The target is the R3H domain-containing protein of Gongylonema pulchrum: MHKNAKDRHMLLQLEEHMIKLVKDPERNSQKFPAMSSYNRMLVHRVAAFFGLDHNVDQNGTAVVVNKTSHTRLFWTCL

The starting binder is a nanobody, numbered sequentially along its chain: QVQLVESGGGLVQPGGSLRLSCAASGIDLDLYIAGWYRQAPGKQRELVARSLTDYMIMYADSVKGRFTISRDNDKSTVYLQMNSLKPEDTAVYYCNILKVGPSPSELESSWGQGTQVTVSS

Predicted starting complex, target first:
């Protein structure tokens, strides 16, 4: 269950961004735009799902994700 | 404190099926990462399946196409449907719930006690 269609849309967009980062051998990090604390929590959860480090910037409003040795792709969504 | 209770393990013949359940009483599973891990004797614990949502799911290559993770958030329960079981699937299966905070230091992992799955002819 999701709170609403907006959360589902956000989560799918985050998944796409994370997959692109993981597959790109020339990038090791992605900074996301400043966003609400609720939406930052969604970023943190998706990042953790992929095994990415996830930290906030100096202002505490933007999440930065970084590849680690544990970063992985998921294969199947049925 | 989250309490996780696994059930559904047992002895089954090759090619058989089992459905594992993990009751995660005391939490709302929405937007939390839930997973199943397994550990065979003398081996390291390995990821079997991981789910953030009903549509954001990851499987180990060795179980892909045979196992299905799902969740029922209304019942706070995570499932693992295991089909076409092989002797290699014999292990203790553990449920895992991962709570995620704003930083890596705020990750909290909860584990069940495990349920034995034995696949033997």
């Amino acid at each position: 269950m999701h709170k609403n269609a907006k959360d589902r849309h956000m989560l799918l967009q985050l998944e796409e961004h994370m997959i692109k980062l993981v597959k790109d051998p020339e990038r090791n990090s992605q900074k996301f735009p400043a966003m609400s604390s609720y939406n930052r929590m969604l970023v943190h959860r998706v990042a953790a799902f992929f095994g990415l480090d996830h930290n906030v910037d100096q202002n505490g409003t933007a999440v930065v994700v970084n590849k680690t040795s544990h970063t992985r792709l998921f294969w199947t969504c049925l | 404190q989250v309490q996780l209770v696994e059930s559904g393990g047992g002895l089954v013949q090759p090619g058989g099926s089992l459905r594992l359940s993990c009751a995660a009483s005391g939490i709302d599973l929405d937007l939390y990462i839930a997973g199943w891990y397994r550990q065979a004797p003398g081996k390291q614990r390995e990821l079997v399946a991981r789910s953030l949502t009903d549509y954001m799911i990851m499987y180990a290559d060795s179980v892909k196409g045979r196992f299905t993770i799902s969740r029922d958030n209304d019942k706070s329960t995570v499932y693992l449907q295991m089909n076409s079981l092989k002797p290699e699937d014999t292990a203790v299966y553990y449920c895992n719930i991962l709570k995620v905070g704003p930083s890596p230091s705020e990750l909290e992992s909860s584990w069940g006690q495990g349920t034995q799955v034995t696949v033997s002819s």

Every structure here, and every gain, loss or lack of change, is estimated by computation rather than measured.

The first round makes the swap Leu52Ile in the binder's CDR2, and the modelled interface deteriorates sharply. Leu52 rests against the target's helical residues Arg45, Val46 and Phe49, whereas the variant cannot be placed on the target with confidence. Isoleucine is equally hydrophobic but branches closer to the backbone, so shape probably matters here.

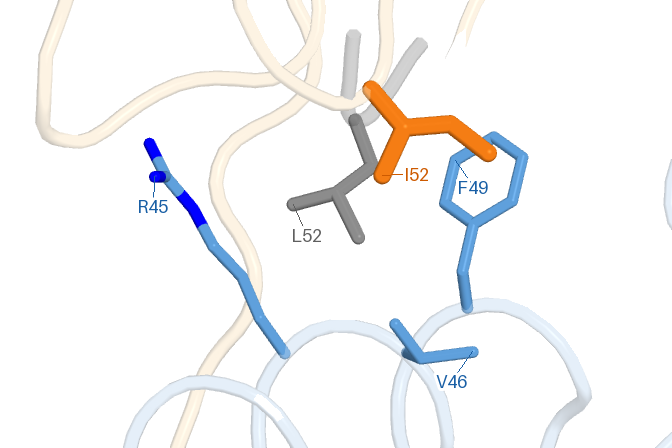
Leu52Ile beside target Arg45, Val46 and Phe49, with the old side chain gray, the new one orange and target residues blue. Only one of the repeated predictions is pictured each time, with dashes for its possible hydrogen bonds; the text counts only contacts that most of the models share.

With Ser51Thr/Thr53Ile/Val100Lys, the modelled interface is essentially unchanged. In CDR2, position 51 still only grazes the target's Phe49, and Ile53 exchanges target His2 for Leu11. In CDR3, Val100 lies against target His44, Arg45 and Ala48, while lysine merely brushes the like-charged Arg45. New contacts from binder Leu31 to Met41 and binder Leu107 to Arg45 may compensate. The starting design remains the incumbent.

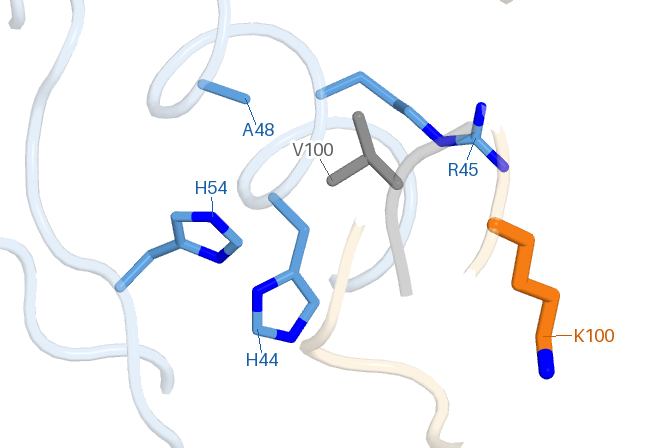
Val100Lys with target His44, Arg45, Ala48 and His54.

Round three tries Met58Asn/Leu98Phe, and the modelled interface deteriorates severely. Met58 in CDR2 nestles among the target's Phe49, Arg72, Leu73 and Phe74, while Leu98 in CDR3 hardly reaches Ala48. The variant has no reliable placement. A short polar amide may suit that largely hydrophobic patch poorly, but the bulkier Phe98 could also be responsible.

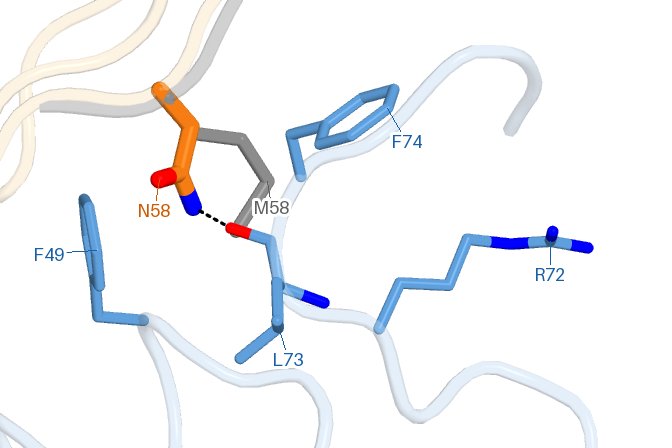
Met58Asn with target Phe49, Arg72, Leu73 and Phe74.

The modelled interface also deteriorates, though less steeply, with Thr53Ser. Threonine leans on the target's His2, but serine holds no consistent contact, and binder Met58 loses target Arg72. The missing methyl group seems to supply useful packing.

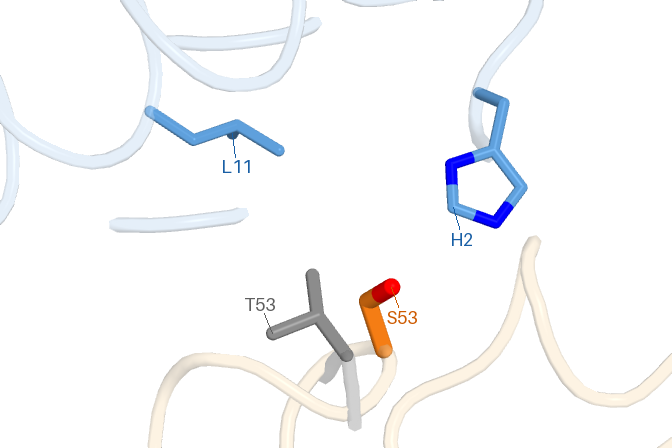
Thr53Ser with target His2 and Leu11.

Ile57Leu, in CDR2, leaves the modelled interface about where it was. Isoleucine skims the target's Phe49 and Phe74 through Thr76, and leucine skims Phe49, Cys77 and Leu78. Such glancing contact may explain why this position tolerates a change in branching. The swap is not kept.

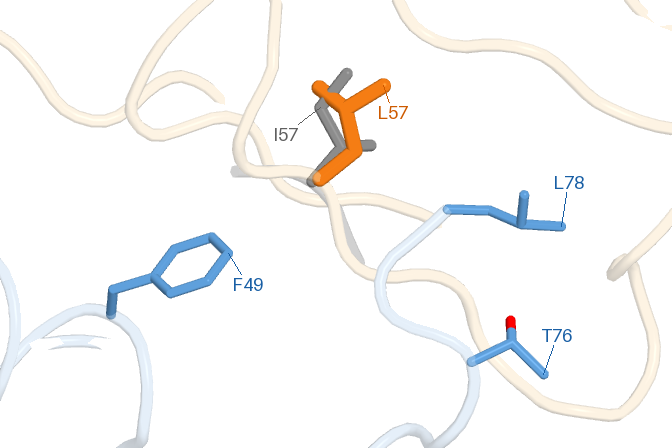
Ile57Leu with target Phe49, Thr76 and Leu78.

In round six, Leu31Val/Arg50Tyr/Pro102Tyr makes the modelled interface deteriorate drastically. In the incumbent, Leu31 of CDR1 contacts the target's Arg45 and hydrogen-bonds to it through its backbone. Arg50 of CDR2 lies against target Phe49 and bonds to its backbone, despite the like charge of Arg72 nearby, and the backbone of Pro102 in CDR3 bonds to target His44. No trustworthy complex emerges for the variant, and the damage cannot be assigned to one swap.

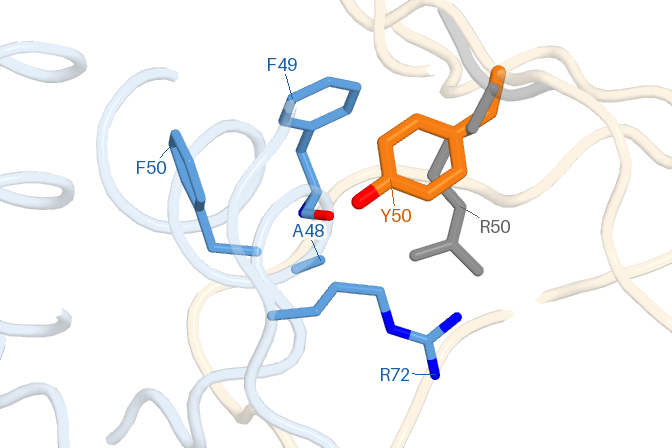
Arg50Tyr, laid onto the earlier design's pose, with target Ala48, Phe49, Phe50 and Arg72.

Pro104Ser follows in CDR3, and the modelled interface improves. Proline simply rests on the target's Asn55. Serine sits against Asp53 on the same strand and hydrogen-bonds to it and to the backbone of His54, with which it also pairs backbone to backbone. Unlike proline, serine offers a hydroxyl and a backbone NH, which plausibly suit an exposed strand edge. This variant becomes the incumbent.

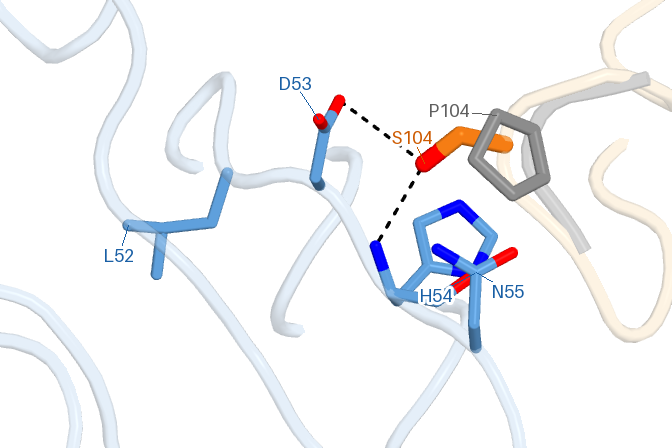
Pro104Ser with target Leu52, Asp53, His54 and Asn55.

Under Arg50Met/Val100Asn/Pro102Asn, the modelled interface deteriorates heavily. Met50 still touches the target's Phe49 but cannot reproduce arginine's bond to its backbone. Asn100 gives up valine's packing against target His44 and Ala48, contacting His54 and bonding to Arg45 and the His44 backbone. Asn102 keeps the backbone bond to His44 but not the packing. The binder's Leu31 and Tyr32 gain contacts with Arg45, while its Asp30 loses a bond to His2. The new polar contacts apparently fail to repay the losses, although no swap is isolated.

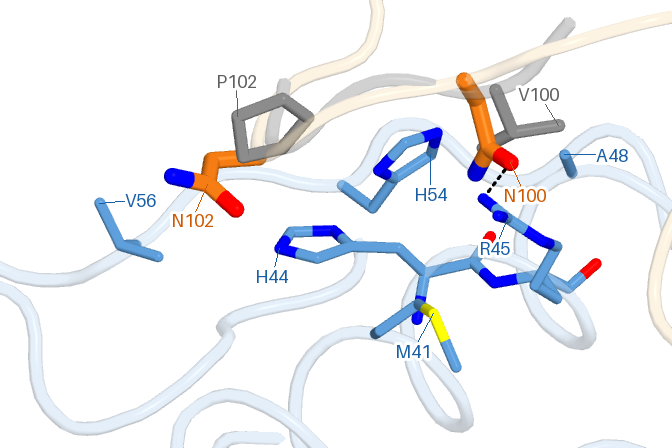
Val100Asn and Pro102Asn with target Met41, His44, Arg45, Ala48, His54 and Val56.

Round nine brings Asp30Ser in CDR1, and the modelled interface holds steady. Aspartate touches and hydrogen-bonds to the target's His2, whereas serine only brushes Met1. That bond to the terminal loop therefore seems dispensable. The incumbent stays.

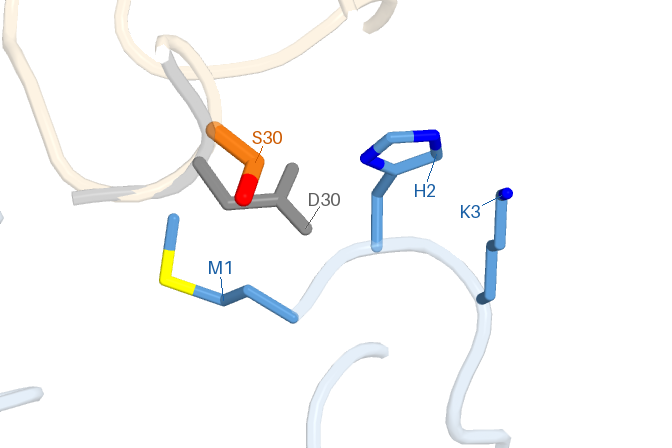
Asp30Ser with target Met1, His2 and Lys3.

Ser51Ala/Thr53Trp causes the modelled interface to deteriorate. Position 51 remains marginal to the target's Phe49. Trp53 leaves His2 for target Leu11, Arg45 and Val46, and binder Met58 loses target Phe50. The indole may crowd a surface already served by the binder's Leu52 and Met56, though a cost from Ala51 cannot be excluded.

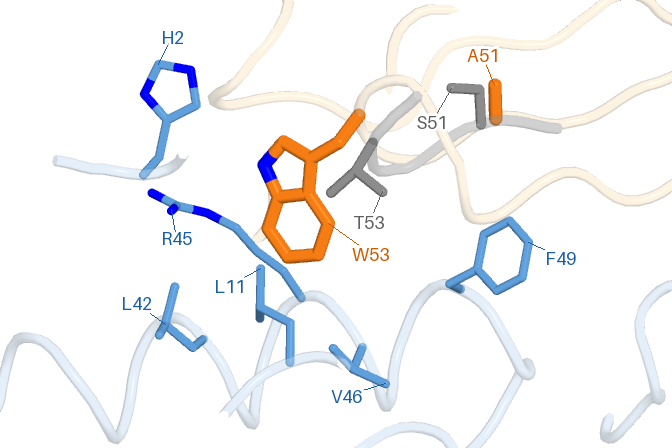
Thr53Trp and Ser51Ala with target His2, Leu11, Leu42, Arg45, Val46 and Phe49.

Next comes Leu31Tyr/Pro102Phe/Ser103Asn, with which the modelled interface deteriorates. Tyr31 presses on the target's Arg45, which leucine now only grazes. Phe102 retains proline's packing and backbone bond with target His44, and Asn103 turns serine's slight contact with target Asn55 into a firm one. These contacts do not explain the decline.

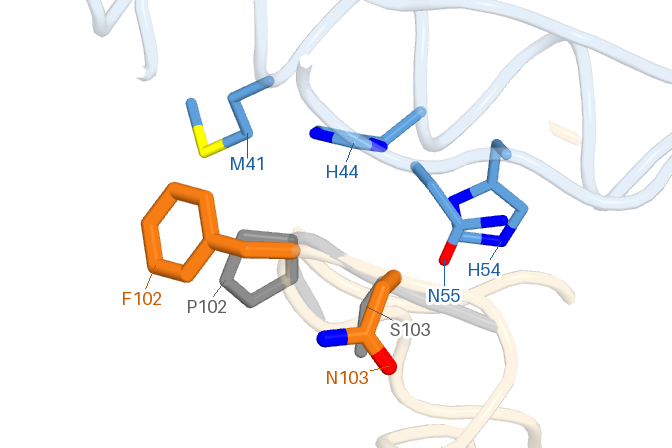
Pro102Phe and Ser103Asn with target Met41, His44, His54 and Asn55.

The modelled interface shows little net change with Asp30Ser/Leu31Asp/Ile57Val. Asp31 forms a salt bridge with the target's Arg45, but Ser30 gives up His2 and only skims Arg45. Val57 stays peripheral, and binder Tyr55 loses target Leu11. The charge pair may earn little because both partners must shed water to form it. None of these swaps is retained.

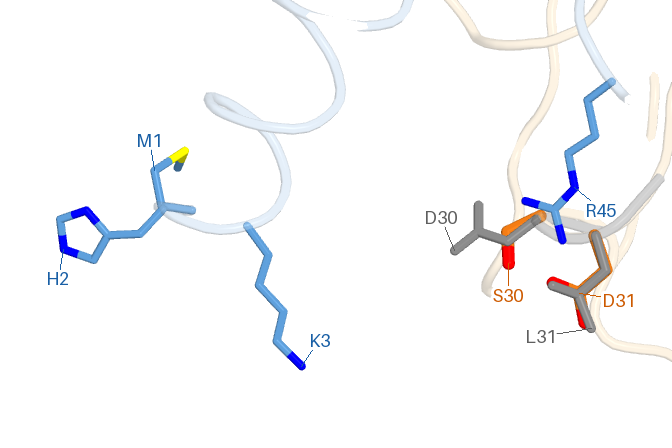
Asp30Ser and Leu31Asp with target Met1, His2, Lys3 and Arg45.

Round thirteen combines Tyr55His/Tyr59Ser/Gly101Ala, and the modelled interface deteriorates greatly. Tyr55 in CDR2 covers the target's helical Arg8, Leu11 and Leu12, whereas histidine offers only a hydrogen bond to Arg8. Position 59 remains marginal near target Phe74 through Thr76, and Ala101 loses glycine's faint contacts with target Met41, His44 and His54. Binder Leu31 gains Arg45 as Asp30 loses its bond to His2. Uncovering the leucines is a plausible cause, but alanine could also constrain CDR3.

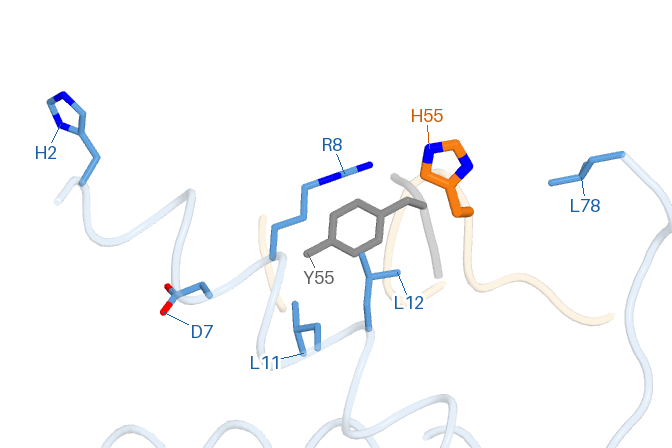
Tyr55His with target His2, Asp7, Arg8, Leu11, Leu12 and Leu78.

With Asp30Tyr/Ile57Val/Met58His, the modelled interface improves. Tyr30 trades the target's His2 for packing against Lys3 and Asn4 and hydrogen bonds to Asn4 and Asp7. Val57 still grazes target Phe49, and His58 keeps methionine's contacts with Phe49 and Trp75 while exchanging Phe50 for Phe74. Binder Leu31 gains target Leu42 and Arg45, including a backbone bond to the latter, although binder Tyr55 loses Leu11. Tyrosine's longer reach may help, but the credit cannot be divided. All three swaps enter the new incumbent.

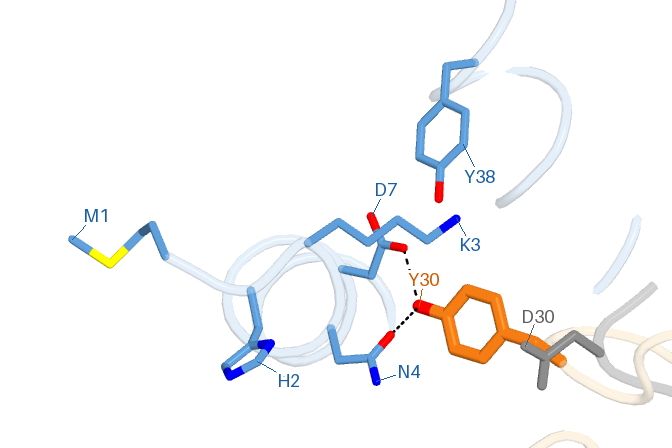
Asp30Tyr with target Met1, His2, Lys3, Asn4, Asp7 and Tyr38.

Tyr30Ser/Leu107Asn is tried next, and the modelled interface improves again. Ser30 surrenders tyrosine's contacts and only brushes the target's His2, and binder Leu31 loses its recent gains. In CDR3, where Leu107 has no stable partner, asparagine hydrogen-bonds to target His54. This bond beside Ser104 is the likeliest source of the gain, though it is not tested alone. Both swaps are carried forward.

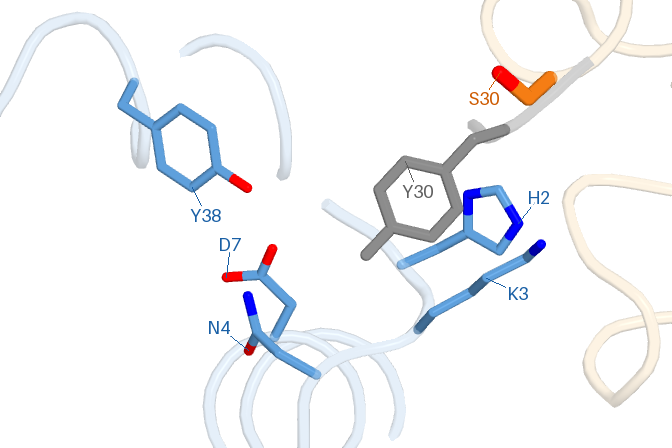
Tyr30Ser with target His2, Lys3, Asn4, Asp7 and Tyr38.

The reversion His58Met makes no appreciable difference to the modelled interface. Histidine lies against the target's Phe49 and Trp75, and methionine against Phe49, Phe50 and Phe74, while binder Met56 exchanges target Val46 for Leu12. Either side chain seems able to cover this aromatic patch, so His58 stays.

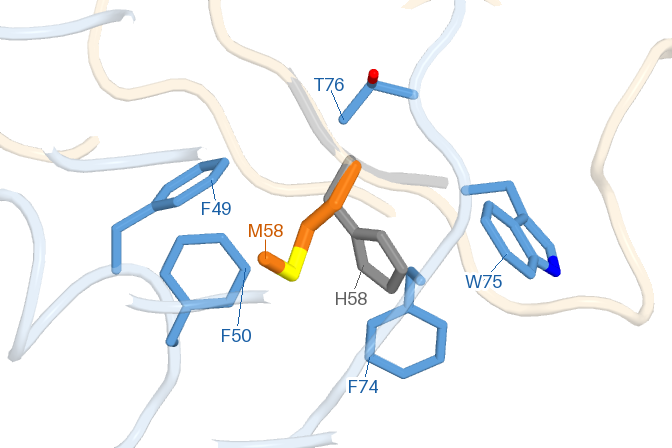
His58Met with target Phe49, Phe50, Phe74, Trp75 and Thr76.

The best design overall is thus the incumbent from round fifteen, carrying Asp30Ser/Ile57Val/Met58His/Pro104Ser/Leu107Asn. Its modelled interface is confidently predicted and greatly improved over the start.

Its sequence is: QVQLVESGGGLVQPGGSLRLSCAASGIDLSLYIAGWYRQAPGKQRELVARSLTDYMVHYADSVKGRFTISRDNDKSTVYLQMNSLKPEDTAVYYCNILKVGPSSSENESSWGQGTQVTVSS

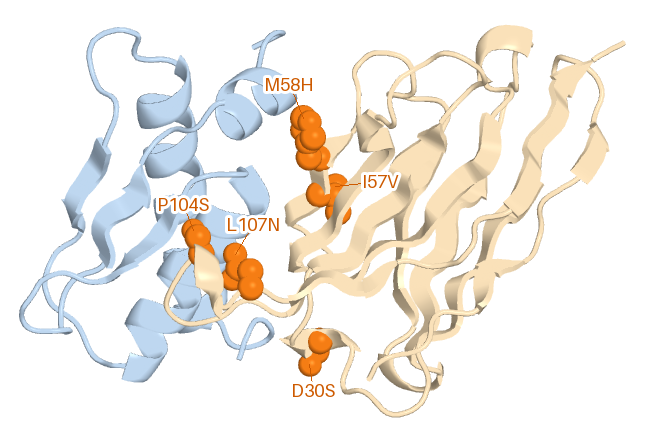
The final complex, with the target pale blue, the binder pale orange and side chains that differ from the start as orange spheres.

The predictions favor a binder that covers the target's helix from His44 to Phe49 with well-fitted, mostly hydrophobic side chains: Ile33, Leu52, Met56 and Val100, with leucine's shape preferred over isoleucine's at 52. They support keeping binder Arg50 bonded to the Phe49 backbone, Pro102 at His44 and Tyr55 over Arg8 and Leu12, although those three are changed only in combination. Binder position 53 appears to suit a medium, branched residue such as threonine, and position 58 takes histidine or methionine against the target's aromatic patch. Along the target's strand at Asp53 and His54, small hydrogen-bonding residues are favored, namely Ser104 and probably Asn107, while binder positions 30 and 57 are tolerant. The models discourage trimming Thr53 to serine and, less certainly, placing tryptophan there or trading established hydrophobic packing for new polar contacts.